Changing a nanobody against a Rotatin N-terminal domain protein

A surface that mixes hydrocarbon with charge poses a double problem: a binder must cover the greasy side chains while leaving the polar ones with partners or with water. Our target, the Rotatin N-terminal domain-containing protein of Guillardia theta, offers such a site, made of helices and adjoining loops. The structures and binding changes that follow are all a model's predictions, not measurements.

Target sequence: MEVSSLVRKLGHESMQIRKHAMSSILFKIKQKLICIPQLWEADLMIFPLLLEWFNYPNAPLQQEVLELVHSICSAYPDAASTFTQVGAIPFFQEMKRHCNIALKECVGSVLNILLSTPRNENLVKDVLIRSKVKGLF

Starting nanobody: QVQLQESGGGLVQAGGSLRLSCAASGSIVSKSMMTWYRQAPGKQREWVATMFRIGRTFYASSVEGRFTLSRDNAKNTVYLQMNSLKPEDTAVYYCNLNRNGVQYWGQGTQVTVSS

Modelled complex:
């Protein structure tokens, strides 16, 4: 299944479809069948969708998804800055207040990375340039 | 093709209120993340507020308690209610819609807060 199709399914109304899509993404990354940048190369919605995952009650795979967010932010400063541009800092600050102890430590690490990452619009700017050329903007 | 039209900007005295609107040209507001950004001259674009697709909202610390997001899915419109405005809120305000990994931007609406 194409990476772009999997990323879009993270926003599906059905929890079962969201869970299967997330499990497939995590498995493909673990097995090195895809590399992490393919997620946003396929669909920039990956950034808000990874945040929204934690809004669902009793969302499965919370530790694994949070570890993926941590890996993205640690290795890819442009992606960390893009998380900030979609509101990740106040999102994780609120999550840290209410999540269990194991998740608190990882959320805190993600926050430290986000707060220390220089801001840029590199990924967002590329989308705007494409939209402007096509007259969409 | 989604088009966004912002409106509701203008000149207001400090302490005043404005309501910005962002109207989408399709039935997509209920299925999209909606974000407001602002940009003052010579500054980087600043994140203001986000409404996630499930309706949950988050605000930058500089505006929390003063600004409120809402949406009307039937009108395909998102609103930013801005109360207790300060001169520091002076900027061009941009509405952004994220749908299926594609970002759409409006042209911006000027908000000017005089002291």
């Amino acid at each position: 299944m194409e990476v772009s199709s999997l990323v879009r399914k993270l926003g599906h109304e059905s929890m079962q479809i969201r869970k299967h899509a997330m499990s497939s993404i995590l498995f493909k990354i673990k097995q090195k069948l895809i590399c992490i940048p393919q997620l946003w190369e396929a669909d920039l919605m990956i950034f808000p969708l990874l945040l929204e995952w934690f809004n669902y009650p009793n969302a499965p795979l919370q530790q694994e998804v949070l570890e993926l967010v941590h890996s993205i932010c640690s290795a890819y400063p442009d992606a960390a800055s893009t998380f900030t541009q979609v509101g990740a800092i106040p999102f994780f600050q609120e999550m840290k207040r209410h999540c269990n102890i194991a998740l608190k430590e990882c959320v805190g690490s993600v926050l430290n990375i986000l707060l220390s990452t220089p801001r840029n619009e590199n990924l967002v700017k590329d989308v705007l340039i494409r939209s402007k050329v096509k007259g969409l903007f | 093709q989604v088009q966004l039209q912002e409106s509701g900007g203008g000149l207001v005295q400090a302490g005043g209120s404005l309501r910005l609107s962002c109207a989408a040209s399709g039935s997509i507001v209920s299925k999209s993340m909606m974000t407001w950004y602002r940009q003052a001259p010579g500054k980087q674009r600043e994140w203001v507020a986000t409404m996630f697709r499930i309706g949950r909202t988050f605000y930058a610390s500089s505006v929390e308690g003063r600004f409120t997001l809402s949406r009307d899915n039937a009108k395909n419109t998102v609103y930013l209610q801005m109360n207790s405005l300060k001169p520091e809120d002076t900027a061009v305000y941009y509405c952004n819609l994220n749908r299926n990994g594609v970002q759409y931007w409006g042209q911006g609406t000027q908000v000017t807060v005089s002291s």

Residues are numbered sequentially along each chain, not by an antibody scheme. At the start, the binder's CDR2 lies against the target's L51, E52, N55, P90 and F91, CDR1 reaches E13 and P48, and CDR3 meets M45. Framework residues also touch the target. Each candidate alters the parent sequence, meaning the best design so far, and is compared with it.

1. Per the model, binding after R56Y moves downward. In the parent, this CDR2 arginine hydrogen-bonds to the target's N55. Tyrosine can also donate a hydrogen bond, but from a rigid, uncharged ring, so arginine's flexible reach or its charge may be what is missed. The candidate has no reliable placement on the target, and we keep R56.

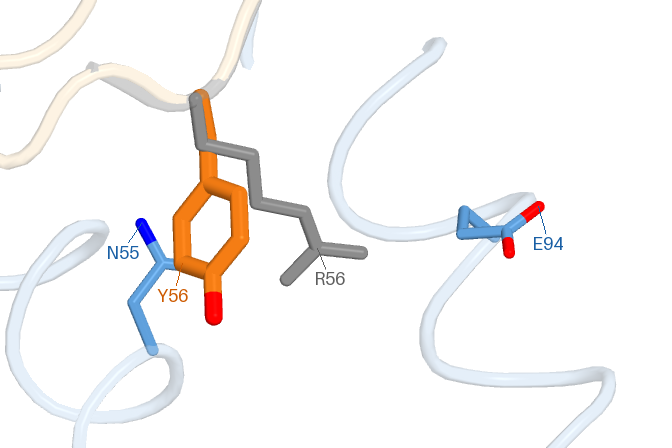
R56Y overlaid on the parent's pose near target N55 and E94, with the old side chain gray, the new one orange and target residues blue. Each close-up shows one of several predicted models, with close polar atoms joined by dashes; only those that persist from model to model count as bonds in the text.

2. T50K: a worse binder, by prediction. The CDR2 threonine only grazes the target's V86, and with lysine the model cannot settle on a complex. A plausible reading is that a long, charged side chain is poorly accommodated beside valine. T50 stays.

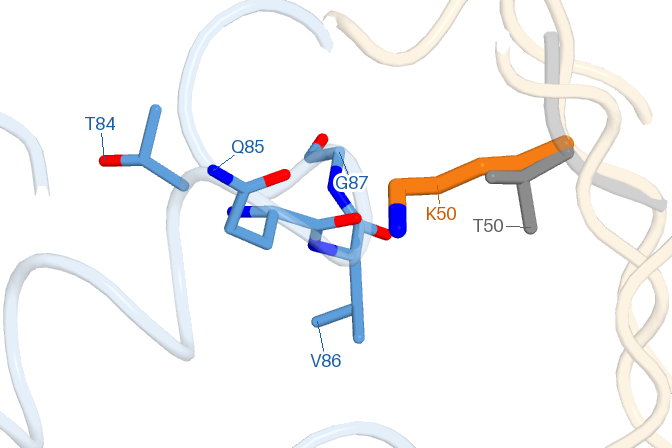
T50K overlaid on the parent's pose, with target T84, Q85, V86 and G87.

3. In a word, the prediction for I54K is worse. Isoleucine in CDR2 rests against the target's N55, while the lysine candidate docks too uncertainly for its contacts to be read. The change puts another positive charge between the binder's R53 and R56, which may be unfavorable. The parent is unchanged.

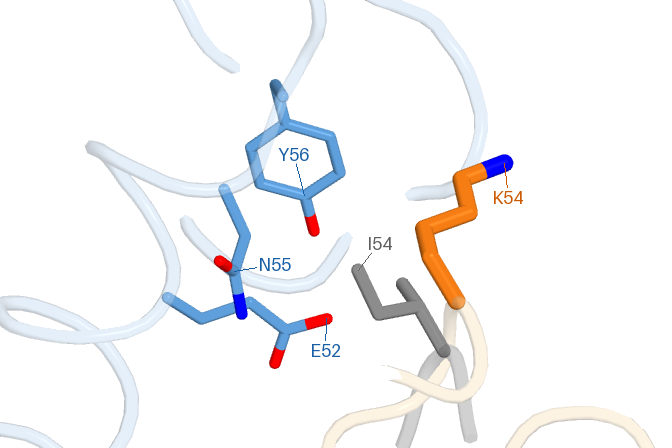
I54K with target E52, N55 and Y56.

4. Our model estimates that F58R diminishes binding. The CDR2 phenylalanine lies against the target's P90, F91 and E94. Arginine could in principle pair with that glutamate, but no dependable arrangement emerges. Proline and phenylalanine probably suit a nonpolar ring better than a charged group that is costly to remove from water. We keep F58.

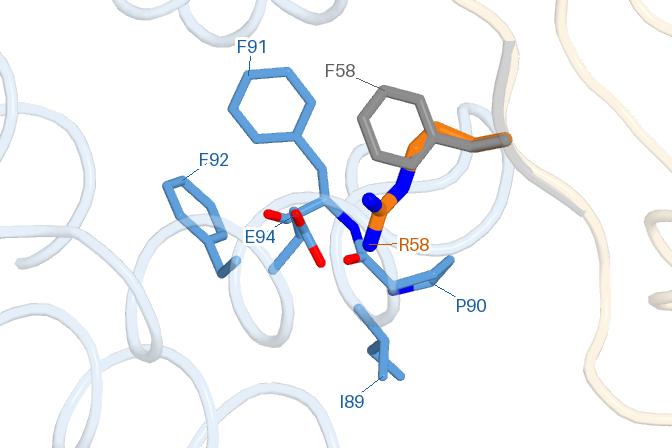
F58R overlaid on the parent's pose, with target I89, P90, F91, F92 and E94.

5. After R56M/Q103K, modelled binding falls relative to the parent. Methionine cannot reproduce the hydrogen bond from the binder's R56 to the target's N55, and lysine adds charge in CDR3, where Q103 only brushes the target's V127. The docking is uncertain and the two effects cannot be separated, although the result agrees with candidate 1. Neither change is kept.

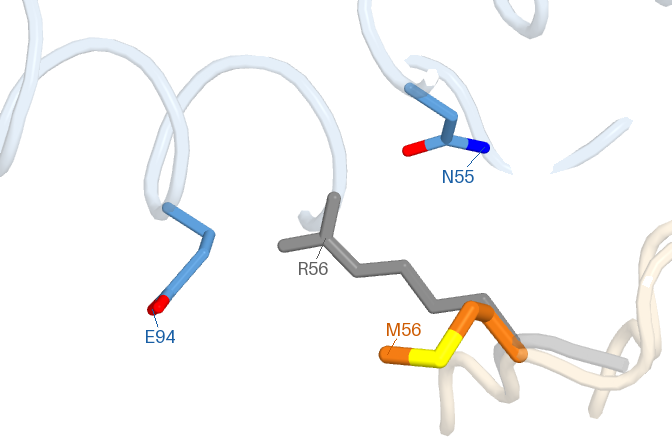
R56M overlaid on the parent's pose, with target N55 and E94.

6. F52L gives a weaker predicted binder. The binder's F52, in CDR2, sits against the target's L51, E52 and F91. Leucine is also hydrophobic, but it is smaller and has no flat face, and the model finds no convincing fit for it. Hydrophobicity alone seems insufficient here, and the parent stands.

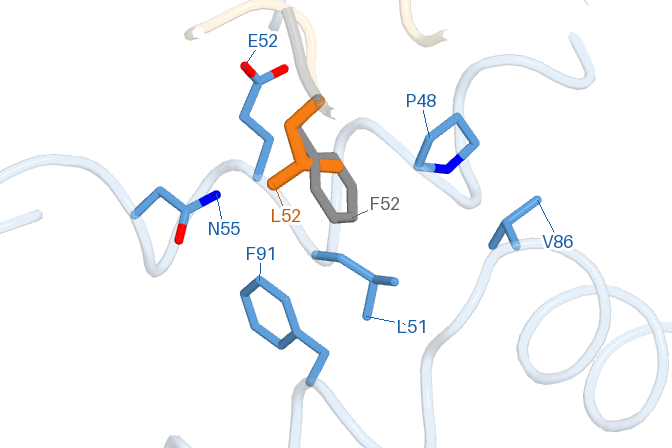
F52L overlaid on the parent's pose, with target P48, L51, E52, N55, V86 and F91.

7. For F52V, the one-word forecast is worse. Valine is shorter still and branches next to the backbone, so it is unlikely to span the target's L51, E52 and F91 as the ring does. Again the placement is unreliable. Both aliphatic replacements point to a need for aromatic size and shape, and F52 remains.

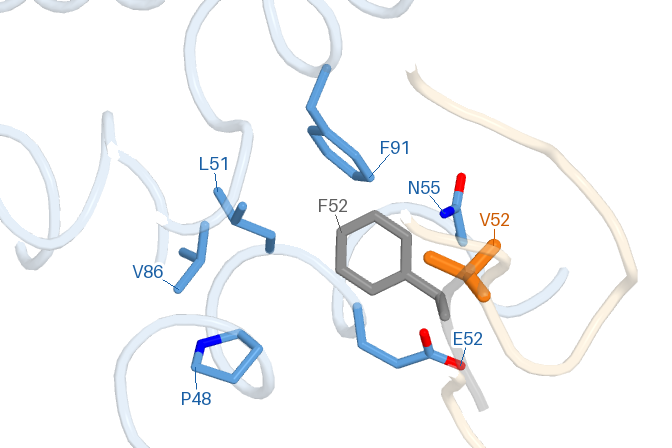
F52V with target P48, L51, E52, N55, V86 and F91.

8. The model estimates that N98L boosts binding greatly. In CDR3, asparagine touches only the target's M45, whereas leucine reaches M45, P48 and L49. These form a nonpolar patch on a helix, so the likely benefit is that hydrocarbon replaces an amide of similar size, which such neighbors cannot hydrogen-bond well. Elsewhere, the binder's R99 gains a salt bridge to the target's E13, and the binder's R53 loses its bridge to the target's E52. N98L enters the parent sequence.

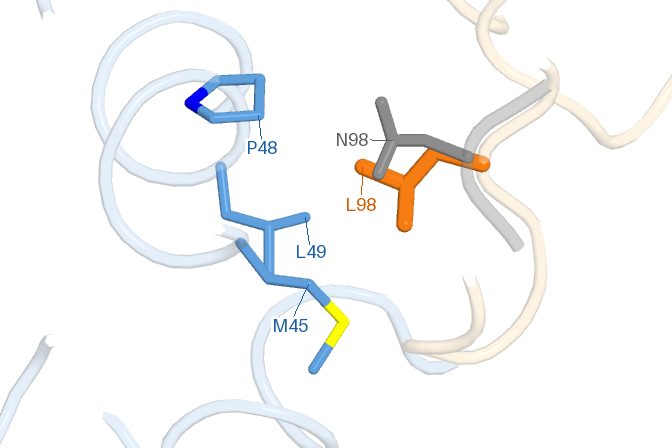
N98L with target M45, P48 and L49, the old binder overlaid on the new pose.

9. Per the model, F52Y moves binding upward. In the current parent, phenylalanine contacts the target's L51, E52, N55 and F91, and tyrosine keeps that same set. Retaining the ring fits candidates 6 and 7, but no hydrogen bond appears for the hydroxyl, so the local contacts do not explain the gain. Farther away, the binder's N100 gains a hydrogen bond to the backbone of the target's E13, and the binder's R45 loses one to the target's E121. F52Y is carried forward.

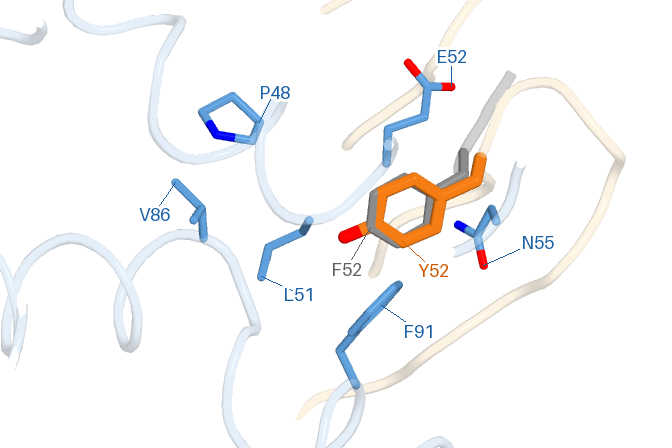
F52Y with target P48, L51, E52, N55, V86 and F91.

10. I54K/G101S: a much worse binder, as modelled. Lysine only skims the target's N55, Y56 and P57, giving up isoleucine's closer fit to N55. In CDR3, glycine lightly touches the target's R8, G11 and D43, while serine presses against R8 and hydrogen-bonds to its backbone. The binder's R53 also regains its salt bridge to the target's E52, so new polar contacts do not guarantee a better prediction. Candidate 3 makes lysine a suspect, but serine's share is unknown. Both changes are dropped.

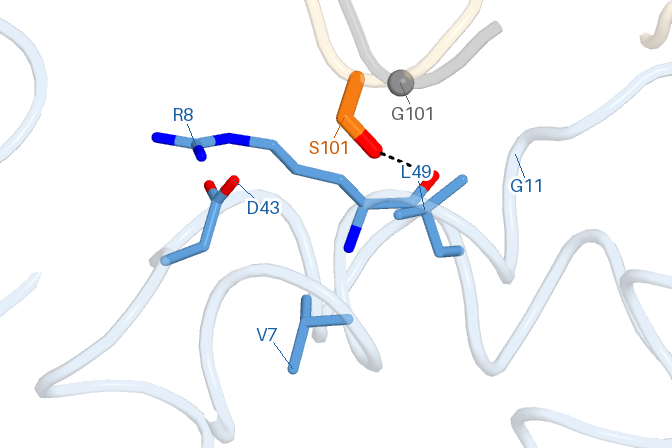
G101S with target V7, R8, G11, D43 and L49.

11. Summed up in a word, the prediction for I54S is neutral. Serine scarcely reaches the target's N55, while the binder's R45 and R53 pick up packing against the target's L136 and E52, respectively. Isoleucine's contact therefore looks dispensable or easily compensated, which suggests that lysine's trouble lies in its charge or length. With no clear gain, I54 stays.

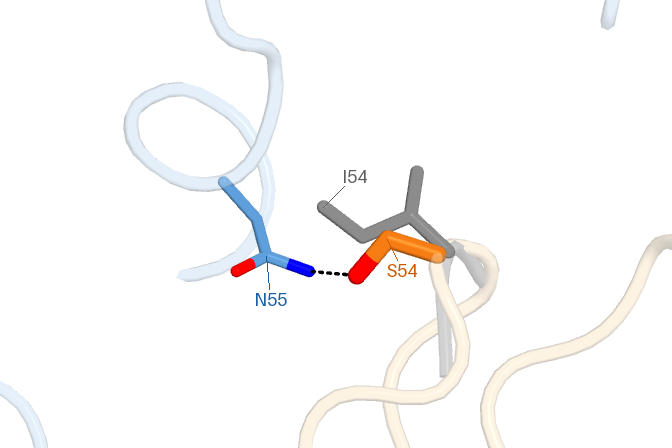
I54S with target N55.

12. Our model estimates that I28T/R99A strengthens binding. Position 28, in CDR1, has no lasting target contact with either side chain. Alanine in CDR3 gives up R99's salt bridge to the target's E13, and the binder's N100 loses its hydrogen bond to that residue. The binder's R53 trades a backbone hydrogen bond to the target's E52 for a salt bridge. The contacts offer no clear explanation, and neither change can be credited alone, but the R99 bridge is evidently not essential. Both join the parent sequence.

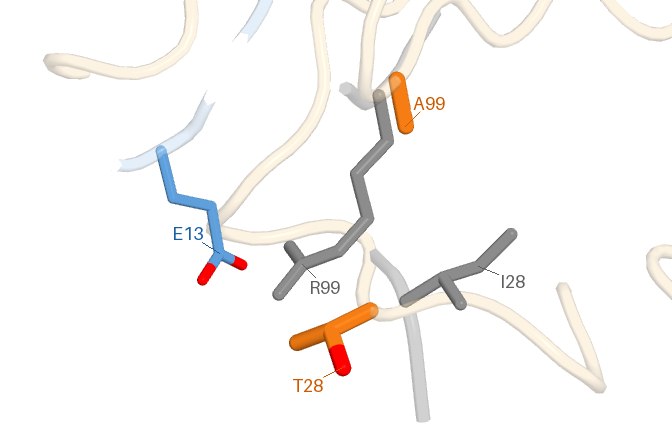
R99A and I28T, with target E13.

13. With F58Y, computed binding moves neither up nor down appreciably. Tyrosine stays against the target's F91 and E94 and adds a hydrogen bond to N55, but loses the packing on P90. The binder's K31 also loses its salt bridge to the target's E13, and the binder's W105 slips off the target's L136 and F137. Gains and losses may cancel, and we keep F58.

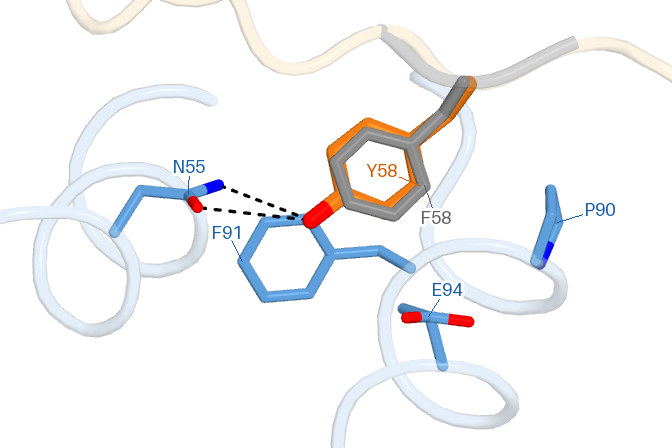
F58Y with target N55, P90, F91 and E94.

14. I54N/L98M makes a poorer predicted binder. Asparagine only grazes the target's N55, where isoleucine in this parent rests on both N55 and Y56. Methionine reaches the same target M45, P48 and L49 as leucine. The binder also loses K31's bridge to the target's E13 and R45's contacts with the target's L136 and F137. Since serine is tolerated at 54, the more flexible methionine may be the cause, but neither change is tested alone. The parent is retained.

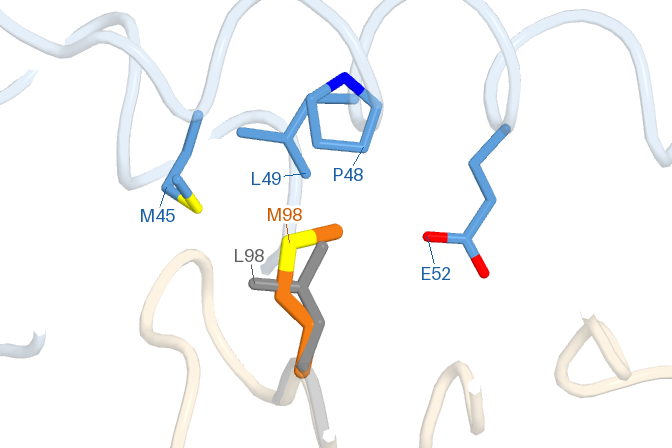
L98M with target M45, P48, L49 and E52.

15. The model's verdict on F58L is worse, and by a wide margin. Leucine still meets the target's P90 and F91 but no longer reaches E94. With tyrosine tolerated and arginine disfavored, the simplest inference is that this position needs a broad aromatic face. F58 stays.

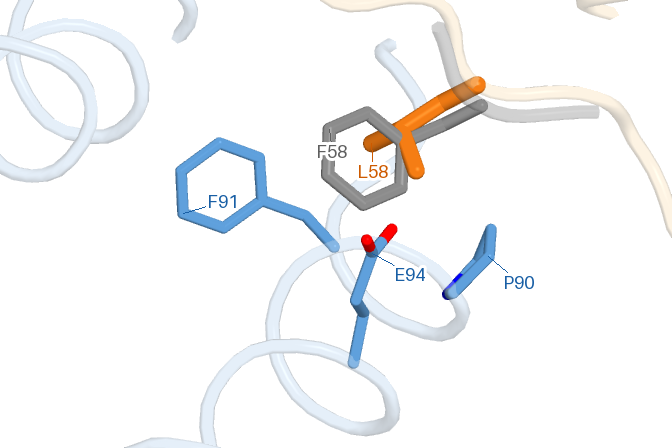
F58L with target P90, F91 and E94.

16. The model estimates that V102P leaves binding essentially unchanged. The CDR3 valine just brushes the target's R8, and proline makes no persistent contact. The binder's R53 rearranges its contacts around the target's G11, R18 and E52, and the binder's R45 loses a hydrogen bond to the target's L136. Position 102 appears peripheral, and V102 is kept.

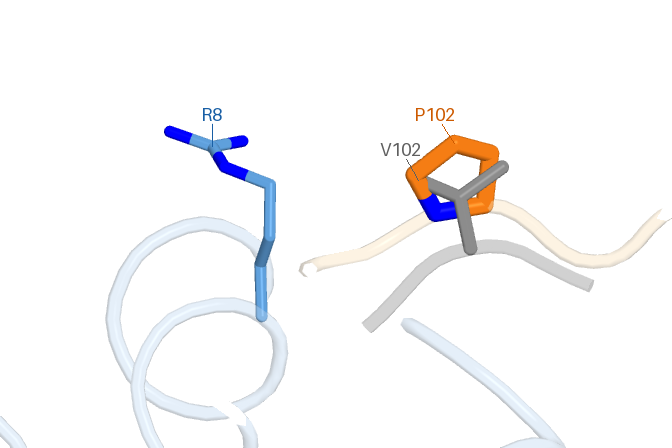
V102P with target R8.

17. Per the model, binding after L98P moves sharply downward. Leucine covers the target's M45, P48 and L49, whereas the proline candidate has no trustworthy docking. Proline is nonpolar, but it has little reach, lacks a backbone NH and restricts the chain, so it may both uncover the patch and distort CDR3. L98 stays.

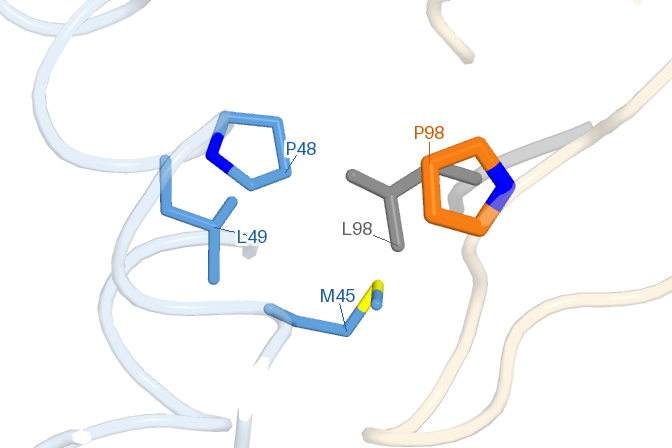
L98P overlaid on the parent's pose, with target M45, P48 and L49.

The best design overall is candidate 12, which carries I28T/F52Y/N98L/R99A. It is predicted to bind far better than the start, and its interface is modelled with confidence.

Final nanobody: QVQLQESGGGLVQAGGSLRLSCAASGSTVSKSMMTWYRQAPGKQREWVATMYRIGRTFYASSVEGRFTLSRDNAKNTVYLQMNSLKPEDTAVYYCNLLANGVQYWGQGTQVTVSS

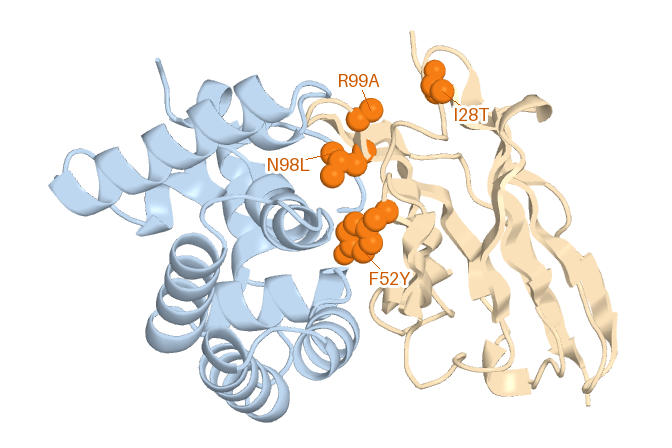
The whole final complex, with the target pale blue, the binder pale orange and the side chains that differ from the start as orange spheres.

What does this target want from a binder? The predictions favor well-shaped nonpolar cover at three positions: leucine at binder position 98 against the target's M45, P48 and L49; an aromatic ring, preferably tyrosine, at 52 against the target's E52, N55 and F91; and phenylalanine or tyrosine at 58 beside the target's P90, F91 and E94. They also favor keeping the binder's R56, which hydrogen-bonds to the target's N55.

Around this core, the binder's K31 and R53 pair with the target's E13 and E52, and the framework's W47 and W105 cover the target's P90 and L136/F137 regions, although no candidate changes these residues. Binder position 54 accepts serine, 102 accepts proline, and 99 can be alanine, at least alongside T28. The predictions argue against smaller aliphatic side chains at 52 or 58, proline or a return to asparagine at 98, and new positive charge at 50, 54 or 58.